# Editing an antibody Fv against bacterial TatB

An arginine on one of the target's helices lay in the middle of the binding site, within reach of both antibody chains. The target was bacterial preprotein translocase subunit TatB, possibly just one domain of it. All complexes here were modelled, and every binding outcome is a prediction drawn from them, not a measurement.

Target: MVTIDARGLSCPIPVLKTKQAVKNKEKDLEIISDNNASMENILKYLRAEGYNFAVTEVEDDYIIKAKG

Starting Fv: VH: QVQLVQSGSELKKPGASVKVSCKASEYTFTSYGINWVKQAPGQGFEWMGWINRRTGKPTYAQGFTGRFVFSLDTSVSTAYLQISSLKAEDTATYYCANEDGFGLDYWGQGTTVTVSS VL: DVVMTQTPPSLPVNPGEPASISCRSSQSNSKNIRYIFIHWYLQKPGQSPQLLIYKVSNRDSGVPDRFSGSGSGTDFTLKISWVEAEDVGVYFCSQTYGLFETFGGGTKLEIK

In silico complex, binder last:
């Protein structure tokens, strides 16, 4: 499983890091986001690539667990 | 604008098969995938699943993992729903719907499949 | 399994009056927030469904501003500020969760 900490990163870097992991054929991803807009863009990309996912909110962060 | 045109309605006997087509006008530019939705007479919608345009991988809802097969022919921008071993309970209107990420933004006109003895 | 419970099943309303339709998600994990994208559709008589509201509150292109969506957590609402004759039909909520989707049971809106 690959963990991508996208907190404090501005658009579009969180999605680009996710794209790179998908292009590297990583099947199990964890992405940490600190804002709703970035999280939603990541989810849109993951769905387009056929990854299933679940999101949990921990304190002020979103934890995205995705499986390709 | 995405337009989805489905094949014509069909009358079938139990045990037969049917293949419904769904042709997209702009499939390759704006679509994430094609969803299939069942609406039995006088009933609401059942989401059957979808086929991912980029990967060609189908996802089936619970209850649609057996006799139902989604496929995609990207060379003609067409998605297919095949139902084998038809039962009376398969009588319904079947819709294809385009997905742009978070919603079913464009729907086909529907294909009514009637299964009767 | 996630279930969408939609109420009411039938909604007769006078023209010019407001209308409200509710959907509740049966989320199974109360300790974690599962992100749910709620959409609203209208199927007018004899027509295919059309998207009205996506991601809880965003109106699709061409949808009048008298339609609004709201809600959070497990409870979501579609409101029509004033009903017009063209609004008759069956309204459906849906939620997307990961690669899956679930529809509510529908609400038939009729003019009294």
């Amino acid at each position: 499983m690959v963990t991508i900490d996208a907190r404090g990163l501005s658009c579009p870097i969180p999605v680009l890091k996710t794209k790179q992991a998908v292009k590297n054929k990583e099947k199990d991803l964890e992405i940490i986001s600190d804002n709703n807009a970035s999280m939603e863009n990541i989810l849109k990309y993951l769905r387009a690539e056929g990854y299933n996912f679940a999101v949990t909110e921990v304190e002020d962060d979103y934890i995205i667990k995705a499986k390709g | 604008q995405v337009q989805l045109v489905q094949s014509g309605s069909e009358l079938k006997k139990p045990g037969a098969s049917v293949k419904v087509s769904c042709k997209a006008s702009e499939y390759t530019f704006t679509s994430y995938g094609i969803n299939w939705v069942k609406q039995a007479p006088g009933q609401g919608f059942e989401w059957m699943g979808w086929i991912n345009r980029r990967t060609g991988k189908p996802t089936y809802a619970q209850g649609f993992t057996g006799r139902f097969v989604f496929s995609l022919d990207t060379s003609v921008s067409t998605a297919y729903l095949q139902i084998s071993s038809l039962k009376a309970e398969d009588t319904a209107t079947y819709y294809c719907a385009n997905e742009d990420g978070f919603g079913l933004d464009y729907w086909g006109q529907g294909t009514t499949v009637t299964v009767s003895s | 399994d996630v279930v969408m419970t939609q109420t009411p099943p039938s909604l007769p309303v006078n023209p010019g009056e407001p209308a409200s339709i509710s959907c509740r998600s049966s989320q199974s994990n109360s300790k974690n927030i599962r992100y749910i994208f709620i959409h609203w559709y209208l199927q007018k008589p004899g027509q295919s469904p059309q998207l009205l509201i996506y991601k809880v509150s965003n109106r699709d292109s061409g949808v009048p501003d008298r339609f609004s969506g709201s809600g959070s957590g497990t409870d979501f609402t579609l409101k029509i500020s004033w009903v017009e004759a063209e609004d008759v039909g069956v309204y459906f909520c849906s939620q997307t969760y990961g690669l899956f989707e679930t529809f509510g049971g529908g609400t038939k809106l009729e003019i009294k």

Numbering runs sequentially along each chain, without an antibody numbering scheme. Binder residues are marked VH or VL, and unmarked residues belong to the target.

At the start, that arginine, R47, formed a salt bridge with VH E99 and packed against VH W50 and VL L99. Nearby lay the helical residues E40, L43, K44 and A48, then a short loop at G50 and Y51 and a strand beginning at N52. Each design was built on and compared with the template, meaning the best design so far.

Design 1. Once VH G33L and VL G98S were made, the predicted interaction was greatly strengthened. VH L33, in CDR-H1, packed against R47 and A48, where glycine had made no steady contact. VL S98, in CDR-L3, kept its backbone hydrogen bond to R47 and added bonds to N52 and the F53 backbone. Elsewhere, VH D100 gained a salt bridge with K44, while VH Y32 and VH R54 lost packing. Both new side chains plausibly filled unused space, but their contributions could not be separated. This became the template.

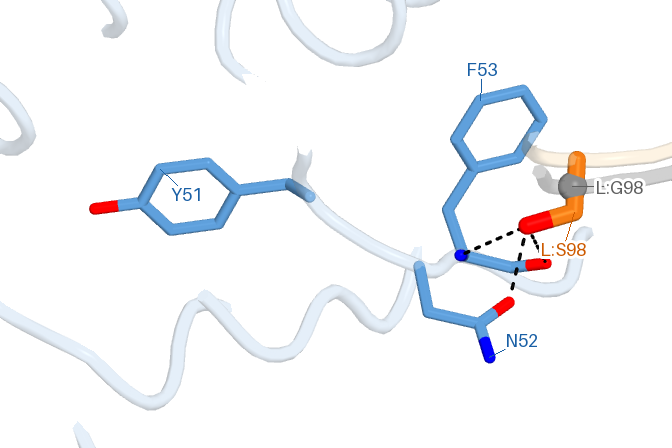
VL G98S beside Y51, N52 and F53, with the old side chain gray, the new one orange and target residues blue. These views use one predicted model apiece and draw its polar contacts as dashes; the text counts only contacts that most of the models share.

Design 2. With VL I33Q and VL L99E, the predicted grip loosened sharply. VL I33 had only grazed V55 and T56, whereas VL L99 had packed against R47, G50, Y51 and N52. Putting a charge in that snug position may have been costly, but the variant could not be placed reliably, so its contacts were unknown. The template stayed.

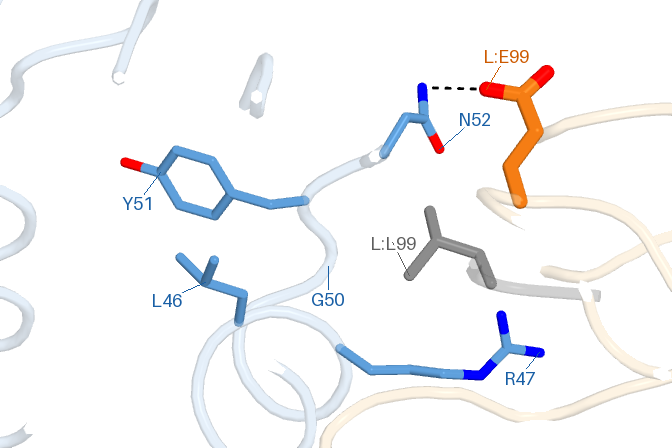
VL L99E with target residues R47, G50, Y51 and N52.

Design 3. For VH P58R with VL F100Y, the predicted verdict was a gain. VH position 58 made no steady contact before or after. VL F100 had only brushed R47 and N52, while the tyrosine formed a backbone hydrogen bond to R47, and VH K57 began packing on G50. Since the new bond used the backbone, a subtle loop adjustment may have been involved. Both edits entered the template.

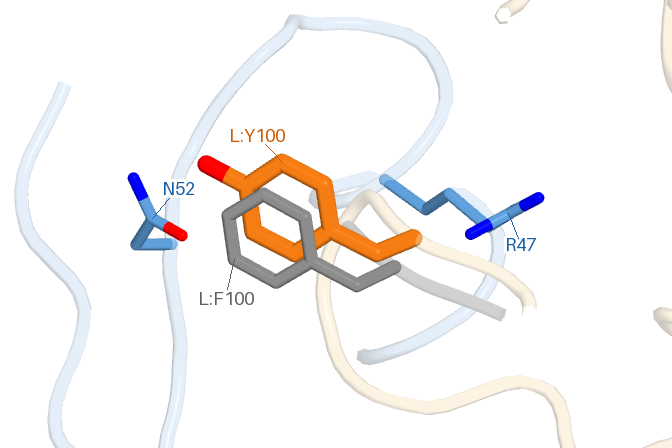
VL F100Y near R47 and N52.

Design 4. Once VH L33F, VL R34Y and VL L99I were introduced, the modelled interaction was badly undermined. VH F33 retained A48 but lost R47. VL I99 still reached R47 and G50 but no longer Y51 or N52, and VL position 34 remained at the fringe of V55. Both replacements for leucine were hydrophobic, which suggested that shape mattered too. None was kept.

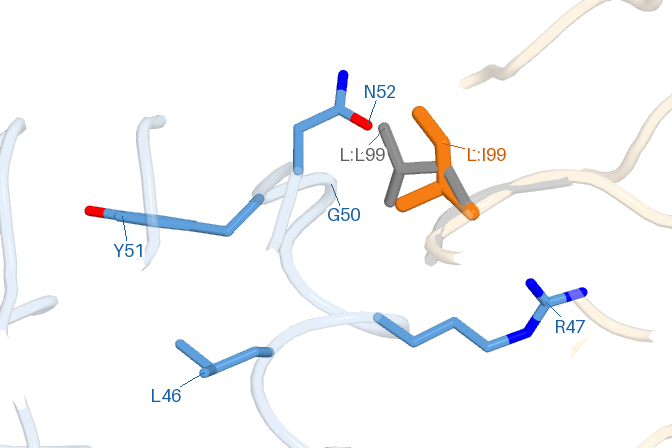
VL L99I with R47, G50, Y51 and N52.

Design 5. The predicted grip of the variant with VH E99D and VL F37H slackened greatly. The shorter VH D99 still bridged to R47. VL H37, in CDR-L1, exchanged packing on E40 and L43 for a hydrogen bond to E40, and VH F102 lost its packing on L43, K44 and R47. New polar bonds, including one from the VH D100 backbone to K44, apparently could not repay the lost nonpolar contact. The template was unchanged.

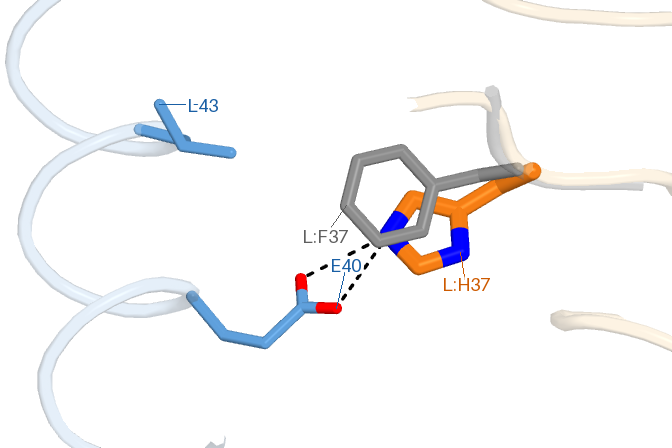
VL F37H beside E40 and L43.

Design 6. VH D100V, VL S98G and VL Y100W together drew a predicted verdict of heavy loss. Valine removed the salt bridge with K44, glycine gave up the bonds to N52 and F53, and tryptophan lost the backbone bond to R47. Minor gains at VH E99 and VL L99 evidently did not compensate. All three edits were dropped.

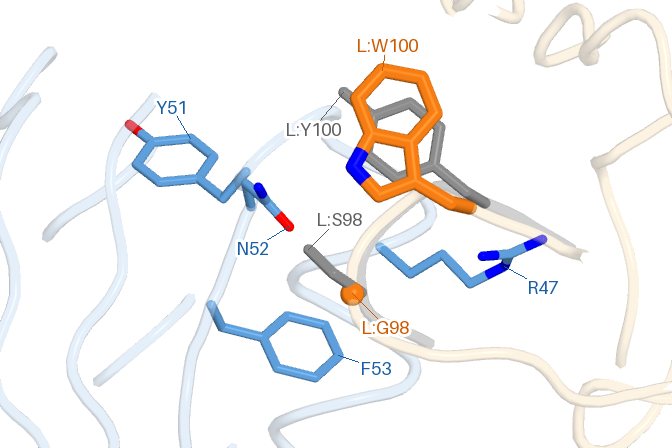
VL S98G and VL Y100W with R47, Y51, N52 and F53.

Design 7. With VH D100S, VL Y35M and VL L99V in place, the predicted interaction was weakened. The K44 salt bridge disappeared again. VL Y35 had hydrogen-bonded to N36 and packed on M39, L43 and V55, but methionine held none of these. The smaller VL V99 lost packing on R47 and Y51. Any of these losses could have contributed, and the template stood.

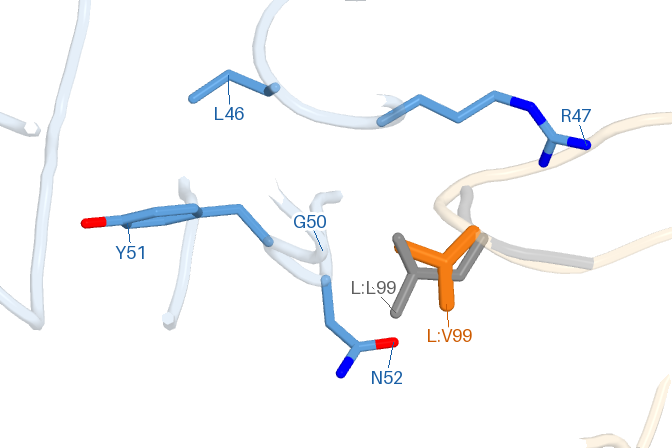
VL L99V with R47, G50, Y51 and N52.

Design 8. With VH K57I and VL N32S, the predicted grip neither tightened nor loosened appreciably. VH position 57, in CDR-H2, traded packing on G50 for packing on E49, seemingly an even exchange. VL position 32 had no steady contact in either form. The pair was not adopted.

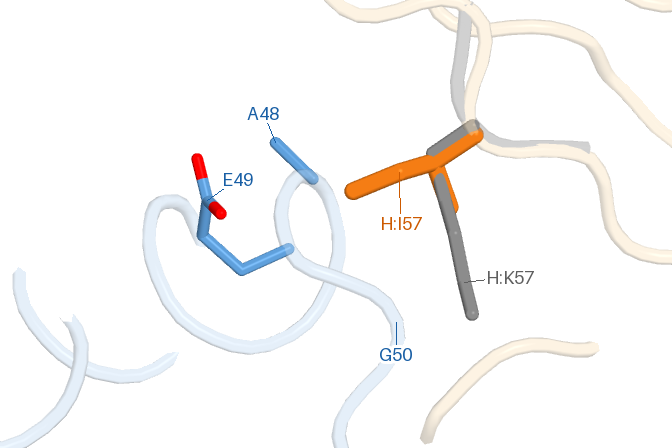
VH K57I near A48, E49 and G50.

Design 9. The predicted verdict on VL K55I with VL L99F was a large loss. Isoleucine could not supply the salt bridge that VL K55, in CDR-L2, had made with E40, and phenylalanine may have been too bulky for leucine's place. These explanations remained guesses, because no dependable bound arrangement emerged. Neither edit was retained.

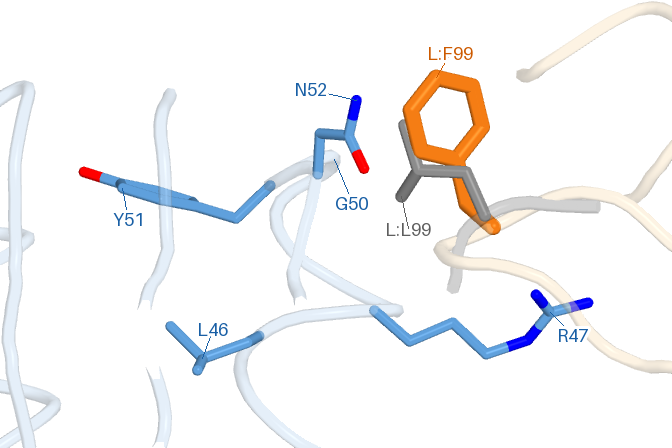
VL L99F with R47, G50, Y51 and N52.

Design 10. Once VL F37M and VL S98N were made, the computed interaction was severely undermined. VL M37 touched E40 but lost L43. VL N98 kept the bonds to R47 and the F53 backbone, but packed against N52 instead of hydrogen-bonding to it. VL L99 also lost N52 packing, perhaps displaced by its larger neighbour. Despite a new bond from VL Y35 to E40, the template stayed.

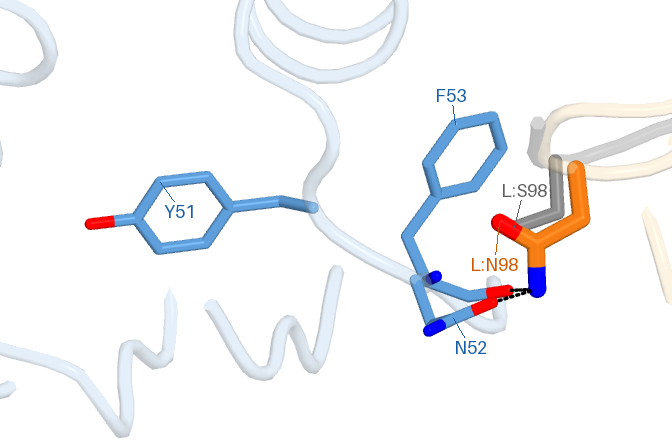
VL S98N beside Y51, N52 and F53.

Design 11. With VH K57I, VH G101D and VL N32S, the predicted grip tightened. VH I57 again moved its packing from G50 to E49, and VL S32 made no steady contact. VH D101, in CDR-H3, formed a salt bridge with K44 where glycine had offered none. Since the other two edits had been neutral in design 8, the gain pointed to this acid pairing with the target's lysine. All three joined the template.

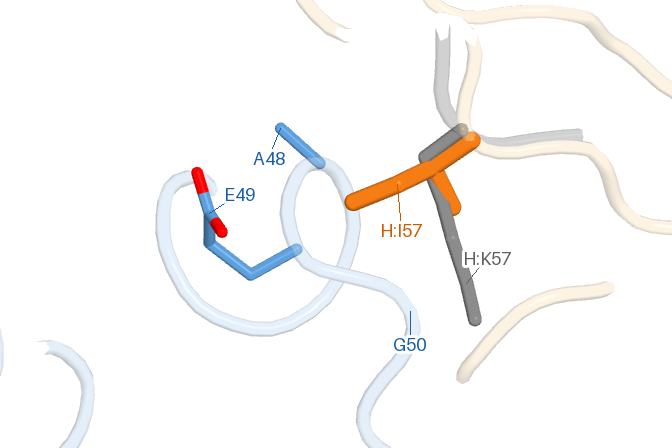
VH K57I with A48, E49 and G50.

Design 12. For VL S98R with VL L99Q, the predicted verdict was a steep loss. VL R98 packed on N52 but lost all of serine's hydrogen bonds, while VL Q99 only skimmed R47 and N52. VL Y100 lost its bonds to those same two residues. CDR-L3 seemed to have been unseated, and new contacts, including a salt bridge from VL E101 to R47, did not rescue it. The edits were discarded.

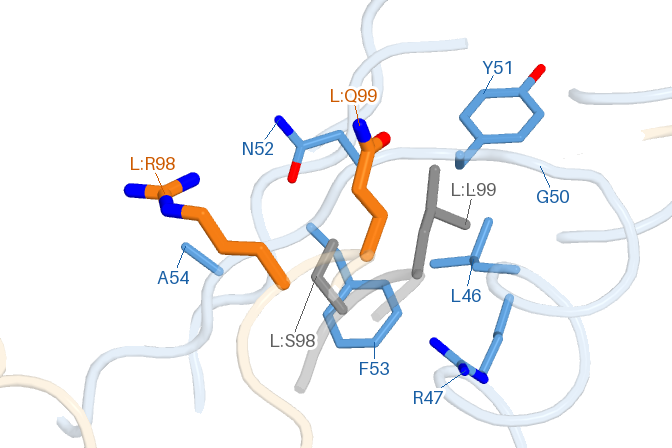
VL L99Q and VL S98R with R47, G50, Y51, N52 and F53.

Design 13. After VH L33F and VL Y100I, the predicted interaction was much weaker. In the template, VH L33 packed on R47 and A48, and VL Y100 bonded to R47 and N52. Altering two neighbours of R47 may have spoiled the fit, though the model was too uncertain to show new contacts. The template remained.

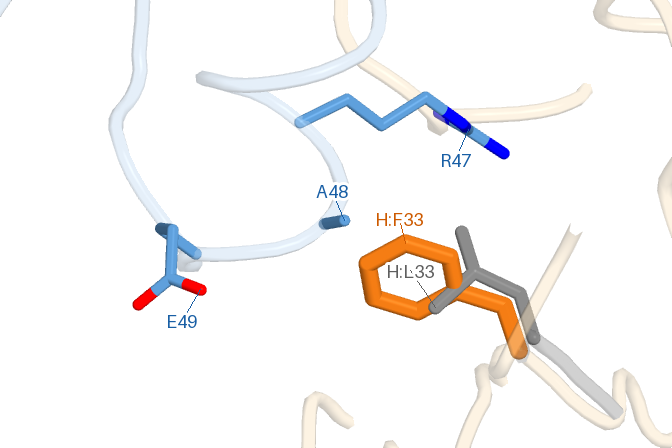
VH L33F, laid onto the template's pose, with R47, A48 and E49.

Design 14. The modelled grip of the VH F102E and VL L99Y variant loosened markedly. VH F102 had covered L43, K44 and R47, but glutamate made no steady contact, even with two basic residues nearby. This patch probably suited a nonpolar face better than a charge. VL Y99 kept its backbone bond to R47 but packed only on N52, and VL Y35 and VL F37 also lost contacts. Neither edit went forward.

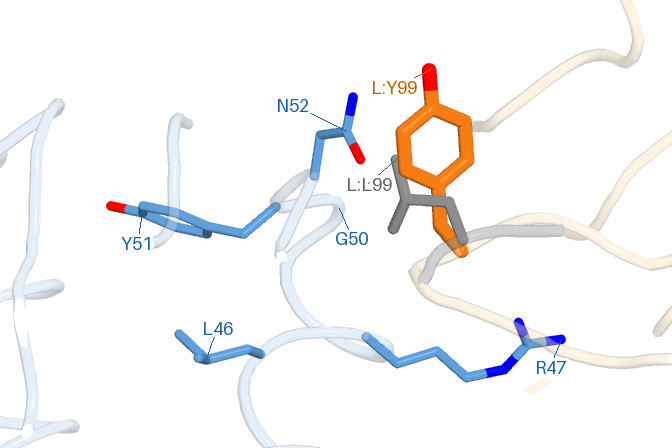
VL L99Y with R47, G50, Y51 and N52.

Design 15. VL R34M with VL S98M brought a predicted verdict of substantial loss. VL position 34 lost only a glancing touch on V55. VL M98 kept the backbone bond to R47 and packed on N52, but lost the bonds to N52 and F53, and VL Y100 lost its N52 bond as well. The missing hydroxyl seemed the likelier cause. The template was retained.

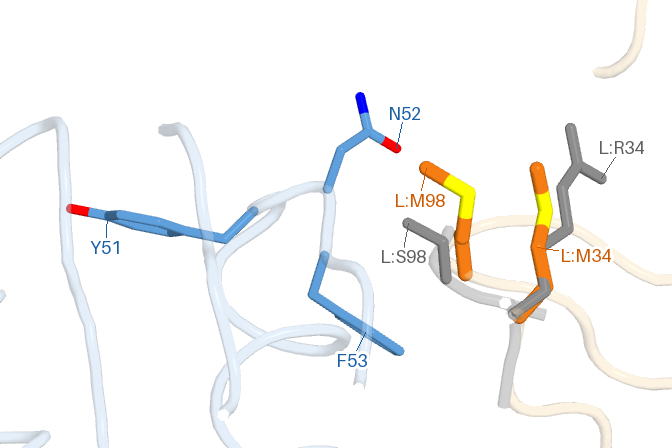
VL S98M and VL R34M with Y51, N52 and F53.

The best overall was design 11, predicted to bind far better than the starting Fv, with a confidently modelled interface. It carried VH G33L, K57I, P58R and G101D, plus VL N32S, G98S and F100Y.

Final Fv: VH: QVQLVQSGSELKKPGASVKVSCKASEYTFTSYLINWVKQAPGQGFEWMGWINRRTGIRTYAQGFTGRFVFSLDTSVSTAYLQISSLKAEDTATYYCANEDDFGLDYWGQGTTVTVSS VL: DVVMTQTPPSLPVNPGEPASISCRSSQSNSKSIRYIFIHWYLQKPGQSPQLLIYKVSNRDSGVPDRFSGSGSGTDFTLKISWVEAEDVGVYFCSQTYSLYETFGGGTKLEIK

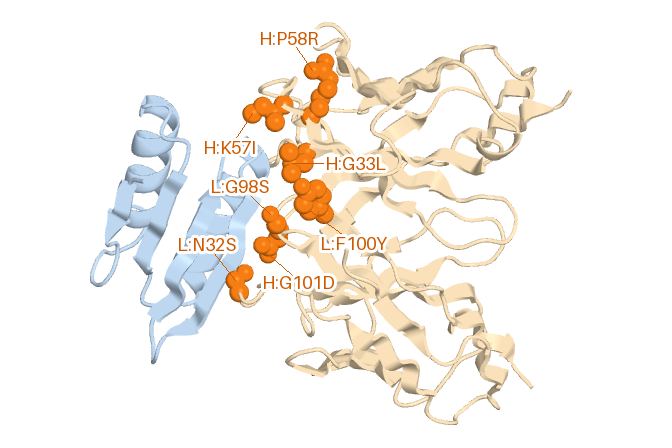
The whole final complex, with the target pale blue, the binder pale orange and side chains that differ from the start as orange spheres.

For this target, the predictions favored enclosing R47 with an acid at VH E99, packing from VH L33, VH W50 and VL L99, and backbone hydrogen bonds from CDR-L3. They favored complementary charges along the helix, with VH D101 facing K44 and VL K55 facing E40, and aromatic rings around L43 at VH F102, VL Y35 and VL F37. At N52 and F53, the small hydroxyl-bearing VL S98 fared best, with VL Y100 also bonding to N52.

The changes to avoid were enlarging VH L33, replacing the rings around L43, and substituting VL S98 or VL L99. Every design that altered VL L99 was predicted to bind worse, even with similar hydrophobic residues. Because edits always came in groups, these preferences remain inferences from recurring patterns.